The binder covers an exposed stretch of backbone, lined with hydrophobic side chains and flanked by charged ones, on the C2 DOCK-type domain of mouse Dedicator of cytokinesis protein 1.

Target sequence: RNDIYVTLVQGDFDKGSKTTAKNVEVTVSVYDEDGKRLEHVIFPGAGDEAISEYKSVIYYQVKQPRWFETLKVAIPIEDVNRSHLRFTFRHRSSQDSKDKSEKIFALAFVKLMRYDGTTLRDGEHDLIVYKAEAKKLEDAATYLSLPSTKGELEEKGHSATGKGMQSLGSCTISKDSFQISTLVC

Starting minibinder, 85 residues: DLLDETIAAVLRAVRSLGADERALRRVLRRAVNRIFRELGVRGAYVLRFLRRFDEHGVLVVEVSFRYASGEVWRFAVIVPLNHHQ

Computed backbone of the complex, before any changes:
Amino acid sequence: RNDIYVTLVQGDFDKGSKTTAKNVEVTVSVYDEDGKRLEHVIFPGAGDEAISEYKSVIYYQVKQPRWFETLKVAIPIEDVNRSHLRFTFRHRSSQDSKDKSEKIFALAFVKLMRYDGTTLRDGEHDLIVYKAEAKKLEDAATYLSLPSTKGELEEKGHSATGKGMQSLGSCTISKDSFQISTLVC
Amino acid sequence: DLLDETIAAVLRAVRSLGADERALRRVLRRAVNRIFRELGVRGAYVLRFLRRFDEHGVLVVEVSFRYASGEVWRFAVIVPLNHHQ
């Protein structure tokens, strides 16, 4: 079992050309490469029971939330190389406080094992925020073939600021930003 | 609705009391209890006050609602810590 501390640092959803992009909730889950969610692997606080999905605080009328929320992810060692963090983003309206069916507007992810066989590097990661315009983006087989961090995109010769790479097949990169921090113990 | 009424109560209390956590807790507990009663809401809530000083200093007033359905929502209002109380 590997323990990974994941901090939801901050996001900026004001740059995605939506003037109403506020009340942002990020939902964190762990999925395998087959698109199955790993159950009971997230520990939101000391002494808390393990959960399968973690939902952030929603800062009222804030387009640039600064969460600084830390959770522990504990995964069997045999699963780490096939697992990734999955982040989905929703707008939560005060009038929709009881509405559980509100659609995601964006998705981000990051694999827990790097290509070179090491775990995800400790420190900050600027994740690519993909617009959730098509239902198939929610399928892991679709998004796992895409770059997950802005550094990864730049290393492969893709311009993170250029418009030519904001649409990778059926997937569109948002100008929104999302930052996490990780620490492997 | 419950969230709109609660957010309004938080903003009003902060305007009047600033970052006085003891006074805010007292006033908000009374206000939210009244809102629950008037709307017929079954559930519970928790008020948390968090001070952050990493930029310009803010008070974060967090309200967590636990509905009878088991659903939990965590909302927060950011209040600047300054002389504009």

All structures and outcomes here are computed, and none is measured experimentally. Each round changes binder residues in the baseline, the best design so far.

## Round 1

What do Asp1→Gly and Trp73→Asp do?

Predicted binding is improved, and both carry forward. On strand 3, Trp73 lies against target Arg92 and Ser97, whereas Asp73 forms a salt bridge with that arginine. This pairing may outweigh repulsion from nearby target Glu25, though Gly1, without lasting contact, could also contribute.

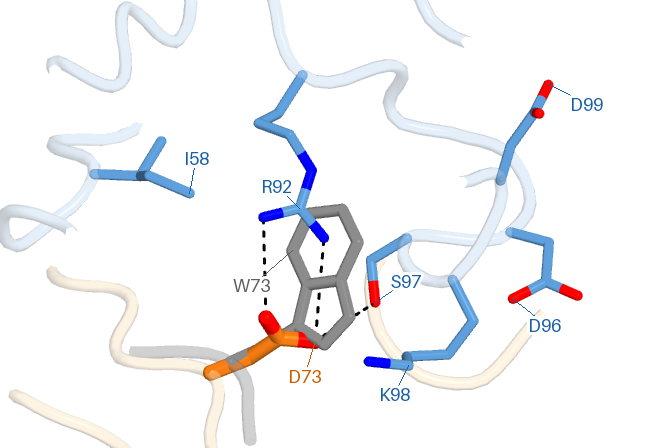
Trp73→Asp with target Ile58, Arg92 and Ser97: old side chain gray, new orange, target blue. The close-ups each come from a single predicted structure, whose polar contacts are dashed; some don't hold up in repeat predictions, and the text doesn't count them.

## Round 2

How do Ile7→Val, Val60→Trp, Tyr67→Trp and Arg74→Leu fare?

The variant scores far below the baseline, with no reliable placement. On strand 3, Arg74 hydrogen-bonds to target Tyr54 and the Lys55 backbone and pairs with target Glu69. Leucine's side chain can do none of this, a plausible cause among several changes.

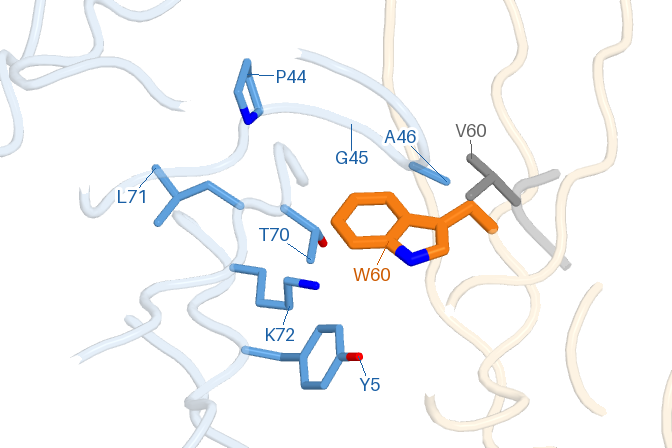
Val60→Trp, binders superimposed, with target Tyr5, Pro44 and Thr70.

## Round 3

What follows from Phe75→His and Ala76→Trp on strand 3?

Predicted binding is greatly reduced, and the pose is uncertain. Phe75 rests on target Ile58, while Ala76 pairs its backbone with target Ile58 and Tyr60. Added polarity and bulk may disturb this strand pairing.

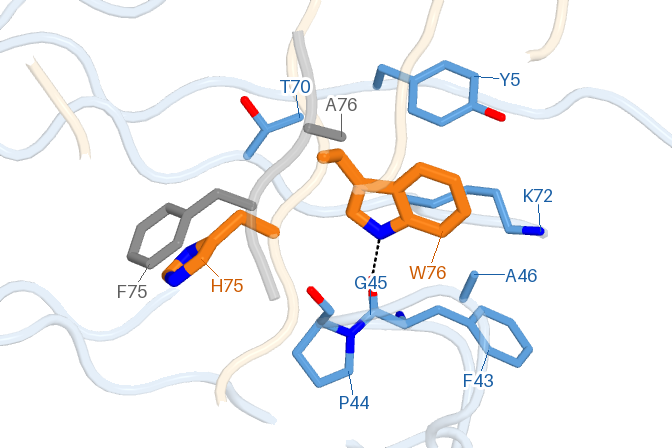
Phe75→His and Ala76→Trp, binders superimposed, with target Tyr5, Phe43 and Pro44.

## Round 4

Where do Arg52→Gln, Asp73→Glu, Phe75→Tyr and Ile78→Tyr leave the design?

It comes out behind in the prediction. Glu73 and Tyr75 keep their main partners, and Tyr78 reaches target Val62 as well as Tyr59. On strand 1, however, Gln52 loses a hydrogen bond to the backbone of target Arg66. That loss or the larger side chains may be responsible.

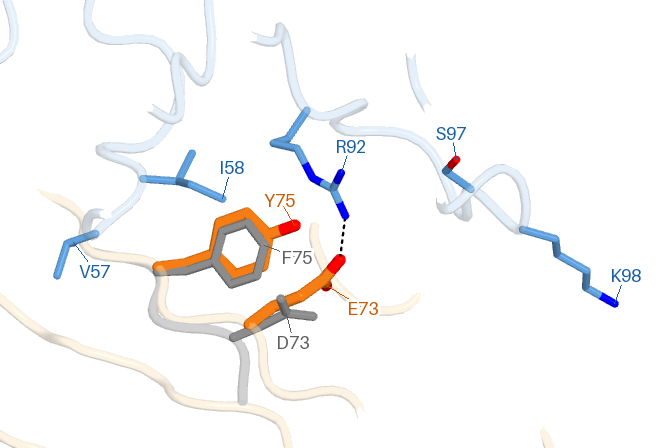
Phe75→Tyr and Asp73→Glu with target Ile58 and Arg92.

## Round 5

What happens with Leu3→Phe, Ile7→Ala, Val41→Tyr and Phe75→Leu?

This is a better predicted binder and becomes the baseline. On helix 1, Phe3 trades leucine's contacts with target Ser94 and Ser97 for Ile58, Tyr60 and Arg92. Leu75 now meets target Tyr60 as well as Ile58, Ala7 stays against that tyrosine, and binder Asp4 hydrogen-bonds to it. Tyr41 only grazes the target. Fuller cover of the hydrophobic patch probably helps, though no change is isolated.

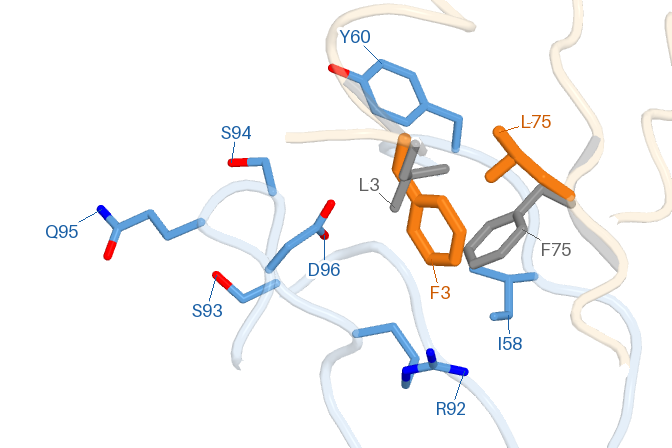
Leu3→Phe and Phe75→Leu with target Ile58, Tyr60 and Arg92.

## Round 6

What comes of Thr6→Val, Ser16→Arg, Ala31→Asp and Leu47→Gln?

Predicted binding is essentially unchanged, so the baseline stays. These helix and strand positions make no lasting target contact before or after, which probably explains their tolerance.

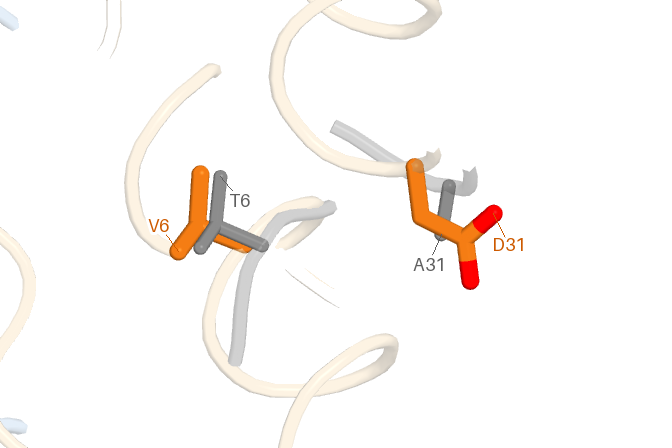
Thr6→Val and Ala31→Asp, with no target residue nearby.

## Round 7

How does the design respond to Tyr41→Glu and Ile78→Tyr?

It is predicted to bind far more weakly, in a different pose. Glu41 makes no steady contact, and position 78 leaves target Tyr59 for a patch including Tyr5, Thr70 and Lys72. Tyrosine fits the original site in round 4, so bulk alone is an incomplete explanation.

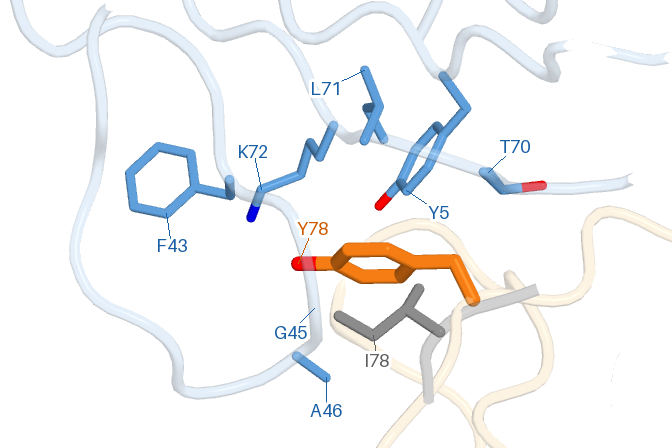
Ile78→Tyr, binders superimposed, with target Tyr5, Thr70 and Lys72.

## Round 8

What is the effect of Gly1→Val, Asp4→Ile, Ala76→Trp and Ile78→Phe?

The design falls far behind in the prediction. Strand pairing survives, and both new rings touch target Tyr59. But Ile4 gives up hydrogen bonds to target Tyr60 and Ser94, and binder Phe3 leaves that tyrosine. New backbone bonds to target Ser93 apparently cannot compensate.

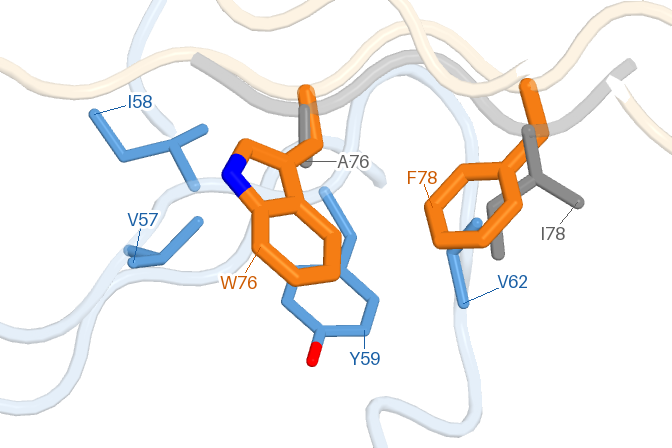
Ala76→Trp and Ile78→Phe with target Val57, Tyr59 and Val62.

## Round 9

How do Gly1→Lys, Ala7→Leu, Tyr41→Asp and Ile78→Asn compare with the baseline?

They score far below it and yield no dependable pose. Polar asparagine may poorly replace isoleucine against target Tyr59, and Leu7 may crowd target Tyr60, although isoleucine fits there in earlier designs.

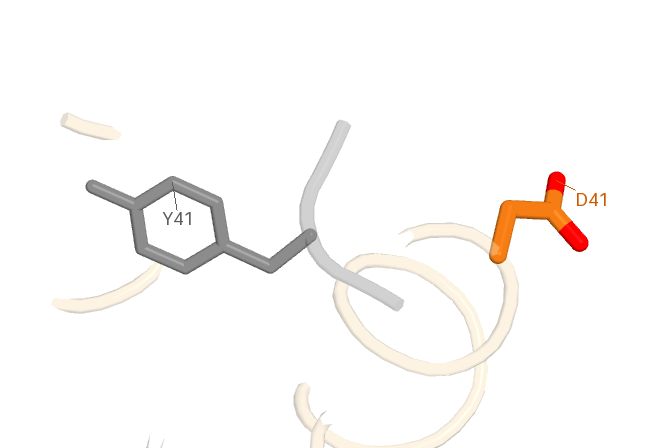
Tyr41→Asp, binders superimposed, with no target residue nearby.

## Round 10

What about Asp4→Thr, Ala7→Met, Ala76→Leu and Ile78→Leu?

The result is a much poorer predicted binder whose position is unresolved. In the baseline, Asp4 and Ala7 meet target Tyr60, while Ala76 and Ile78 meet target Tyr59. Enlarging both alanines may spoil a close fit around these rings.

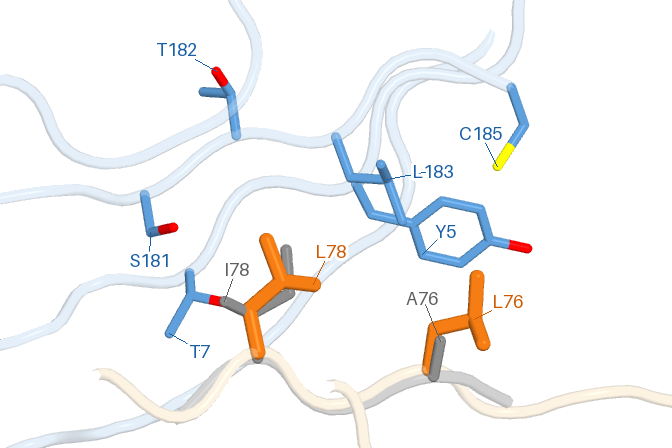
Ala76→Leu and Ile78→Leu, binders superimposed, with target Tyr5, Thr7 and Leu183.

## Round 11

What do Ala8→Arg, Phe36→Leu, Phe65→Ile and Asp73→Glu bring?

The variant scores about level and is not kept. Only position 73 engages the target: glutamate retains the salt bridge to target Arg92 and adds contacts with Ile58 and Gln95. Either acid seems to serve.

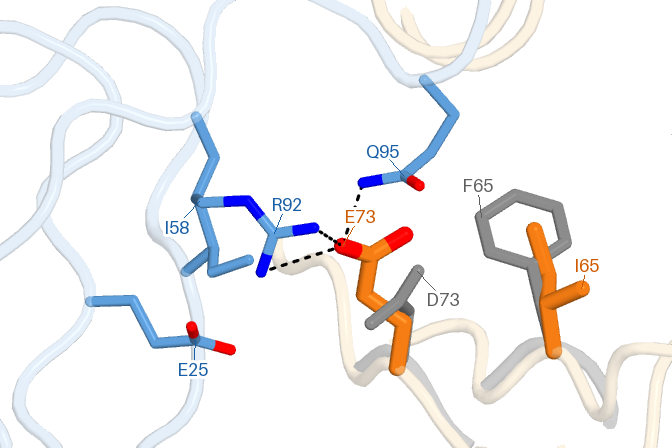
Asp73→Glu and Phe65→Ile with target Glu25, Arg92 and Gln95.

## Round 12

Where do Phe3→Gln, Arg74→Asn, Val77→Thr and Ile78→Asn lead?

Predicted binding drops sharply, and no trustworthy pose emerges. Polar amides replace the hydrophobic groups covering target Ile58, Tyr59 and Tyr60, and the charge facing target Glu69 disappears. Any of these losses could matter.

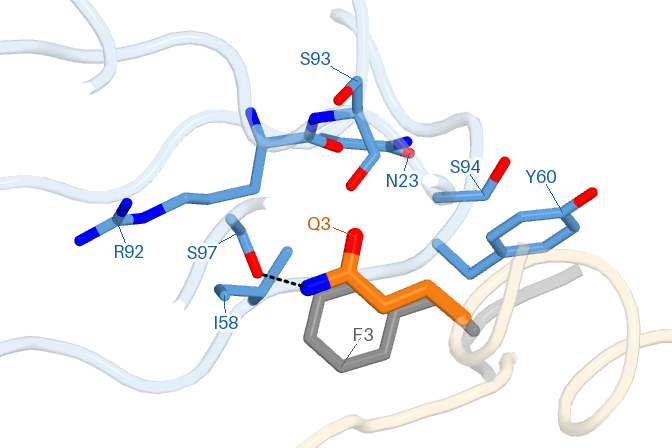
Phe3→Gln with target Ile58, Tyr60 and Arg92.

## Round 13

How does pairing Ala31→Asp with Glu62→Gln turn out?

Predicted binding is about the same, and the baseline stands. Position 31 stays off the interface, and position 62, on strand 2, merely brushes target Val57 whether charged or neutral.

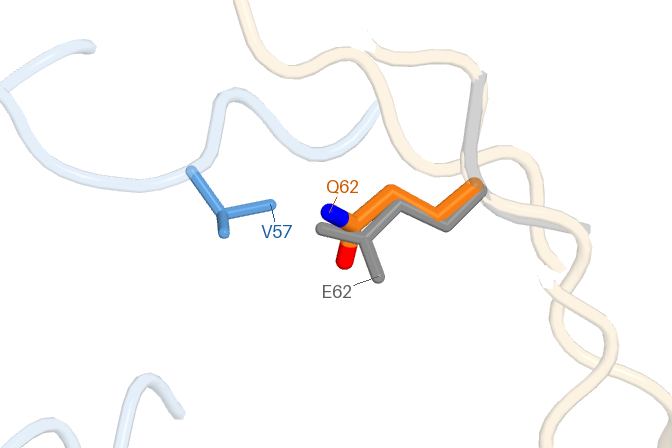
Glu62→Gln with target Val57.

## Round 14

What if Ala31→Asp comes with Arg48→Glu?

The prediction is roughly a tie, and neither is kept. Both positions lack steady target contact before and after, so even reversing a charge on strand 1 appears tolerable.

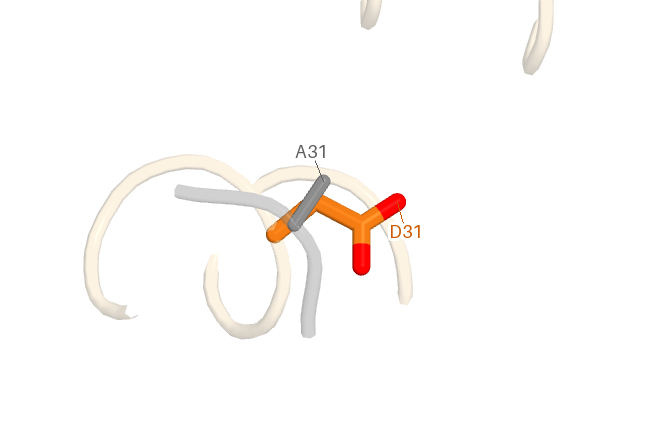
Ala31→Asp, with no target residue nearby.

## Round 15

What results from Glu71→Arg and Arg74→Tyr on strand 3?

The design is predicted to bind more weakly. Tyr74 keeps the contact with target Val57 and the backbone bond to Ile58, but loses arginine's polar links to target Tyr54, Lys55 and Glu69. Arg71 pairs with target Glu102 yet approaches the target's positive Lys55 and Arg92. Lost bonds and repulsion may both contribute.

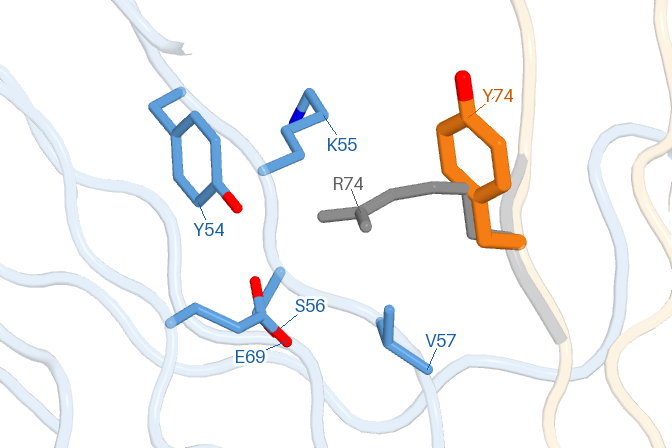
Arg74→Tyr with target Tyr54, Lys55, Val57 and Glu69.

## Round 16

How do Asp4→Val, Tyr41→Glu, Arg74→Ala and Leu75→Phe perform?

They come out far behind in the prediction, without a settled pose. Valine cannot reproduce Asp4's hydrogen bonds, nor alanine Arg74's polar network. These seem likelier causes than Phe75, which earlier baselines accommodate.

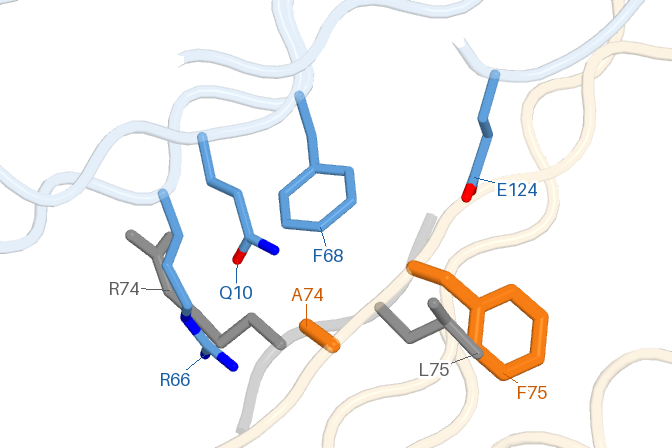
Arg74→Ala and Leu75→Phe, binders superimposed, with target Gln10, Arg66 and Phe68.

## Round 17

What happens with Ala31→Asp, Phe49→Leu, Arg51→Phe and Glu62→Gln?

The variant scores slightly above the baseline and replaces it. Position 62 still skims target Val57, and the others remain off the interface. Binder Glu55 gains a salt bridge with target Arg66, but that also appears in round 6 without benefit, so the contacts leave this small gain unexplained.

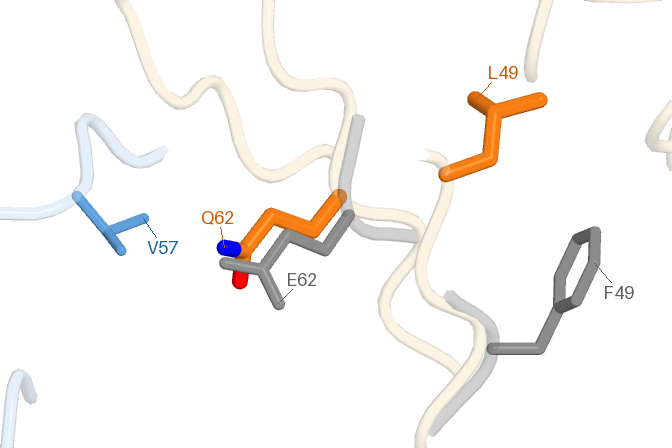
Glu62→Gln and Phe49→Leu with target Val57.

## Round 18

What follows from Leu11→Arg, Arg26→Tyr, Phe36→Ile and Leu47→Gln?

Predicted binding hardly moves, and the baseline is retained. Arg11 on helix 1 just reaches target Tyr60, apparently too lightly to matter, and the rest make no lasting contact.

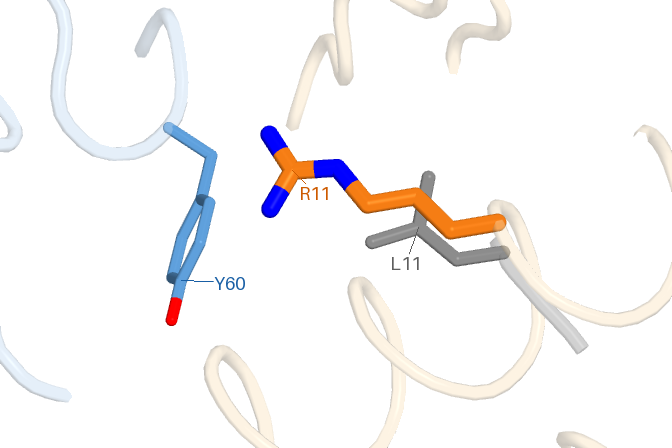
Leu11→Arg with target Tyr60.

## Round 19

What do Gly1→Ser and Val60→Met do?

They leave predicted binding about unchanged and are not adopted. Position 1 shifts its faint contact from target Gln95 to Ser93 and Ser94, while binder position 60 only grazes target Tyr59 with either side chain.

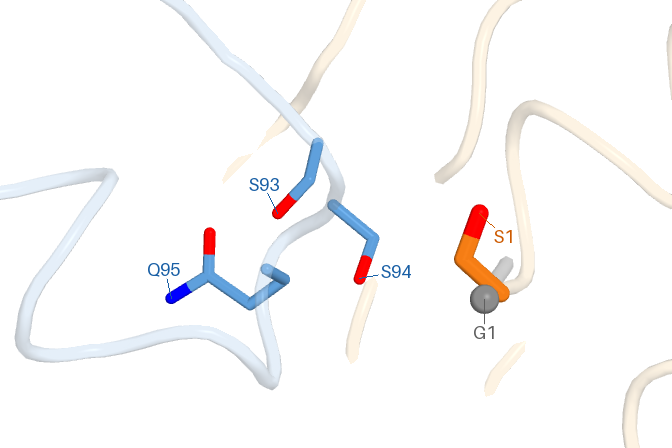
Gly1→Ser with target Ser93, Ser94 and Gln95.

## What this target wants

The best design comes from round 17, also carries the changes of rounds 1 and 5, and is predicted to bind far more tightly than the start, with a confidently modelled interface.

Final sequence: GLFDETAAAVLRAVRSLGADERALRRVLRRDVNRIFRELGYRGAYVLRLLFRFDEHGVLVVQVSFRYASGEVDRLAVIVPLNHHQ

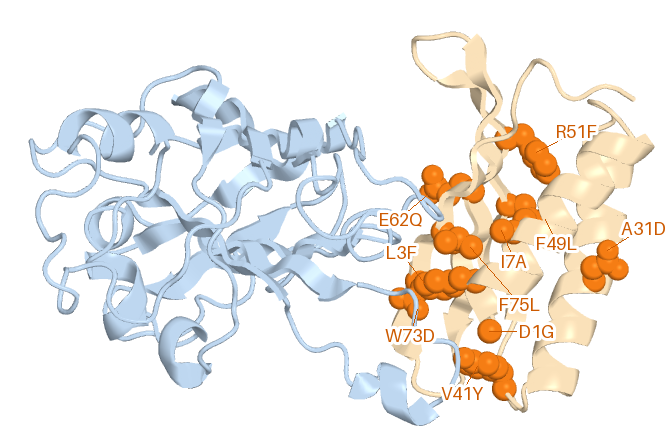
The final complex, target pale blue and binder pale orange, with side chains that differ from the start as orange spheres.

The predictions favor a strand that pairs with the backbone of target Ile58 and Tyr60 through binder positions 74 and 76. Along it, they favor an acid at 73 facing target Arg92, arginine at 74 for target Tyr54 and Glu69, and leucine at 75 over target Ile58 and Tyr60. Small Ala76 and hydrophobic Ile78 suit target Tyr59. From helix 1, aromatic Phe3, hydrogen-bonding Asp4 and small Ala7 gather around target Tyr60. Binder Arg52 and Glu55 add polar links to target Tyr59 and Arg66, respectively.

The predictions disfavor replacing Arg74 or Asp4, enlarging Ala76, and putting an aromatic or polar residue at 78, although each is tested only alongside other changes. Positions away from the interface generally tolerate varied chemistry.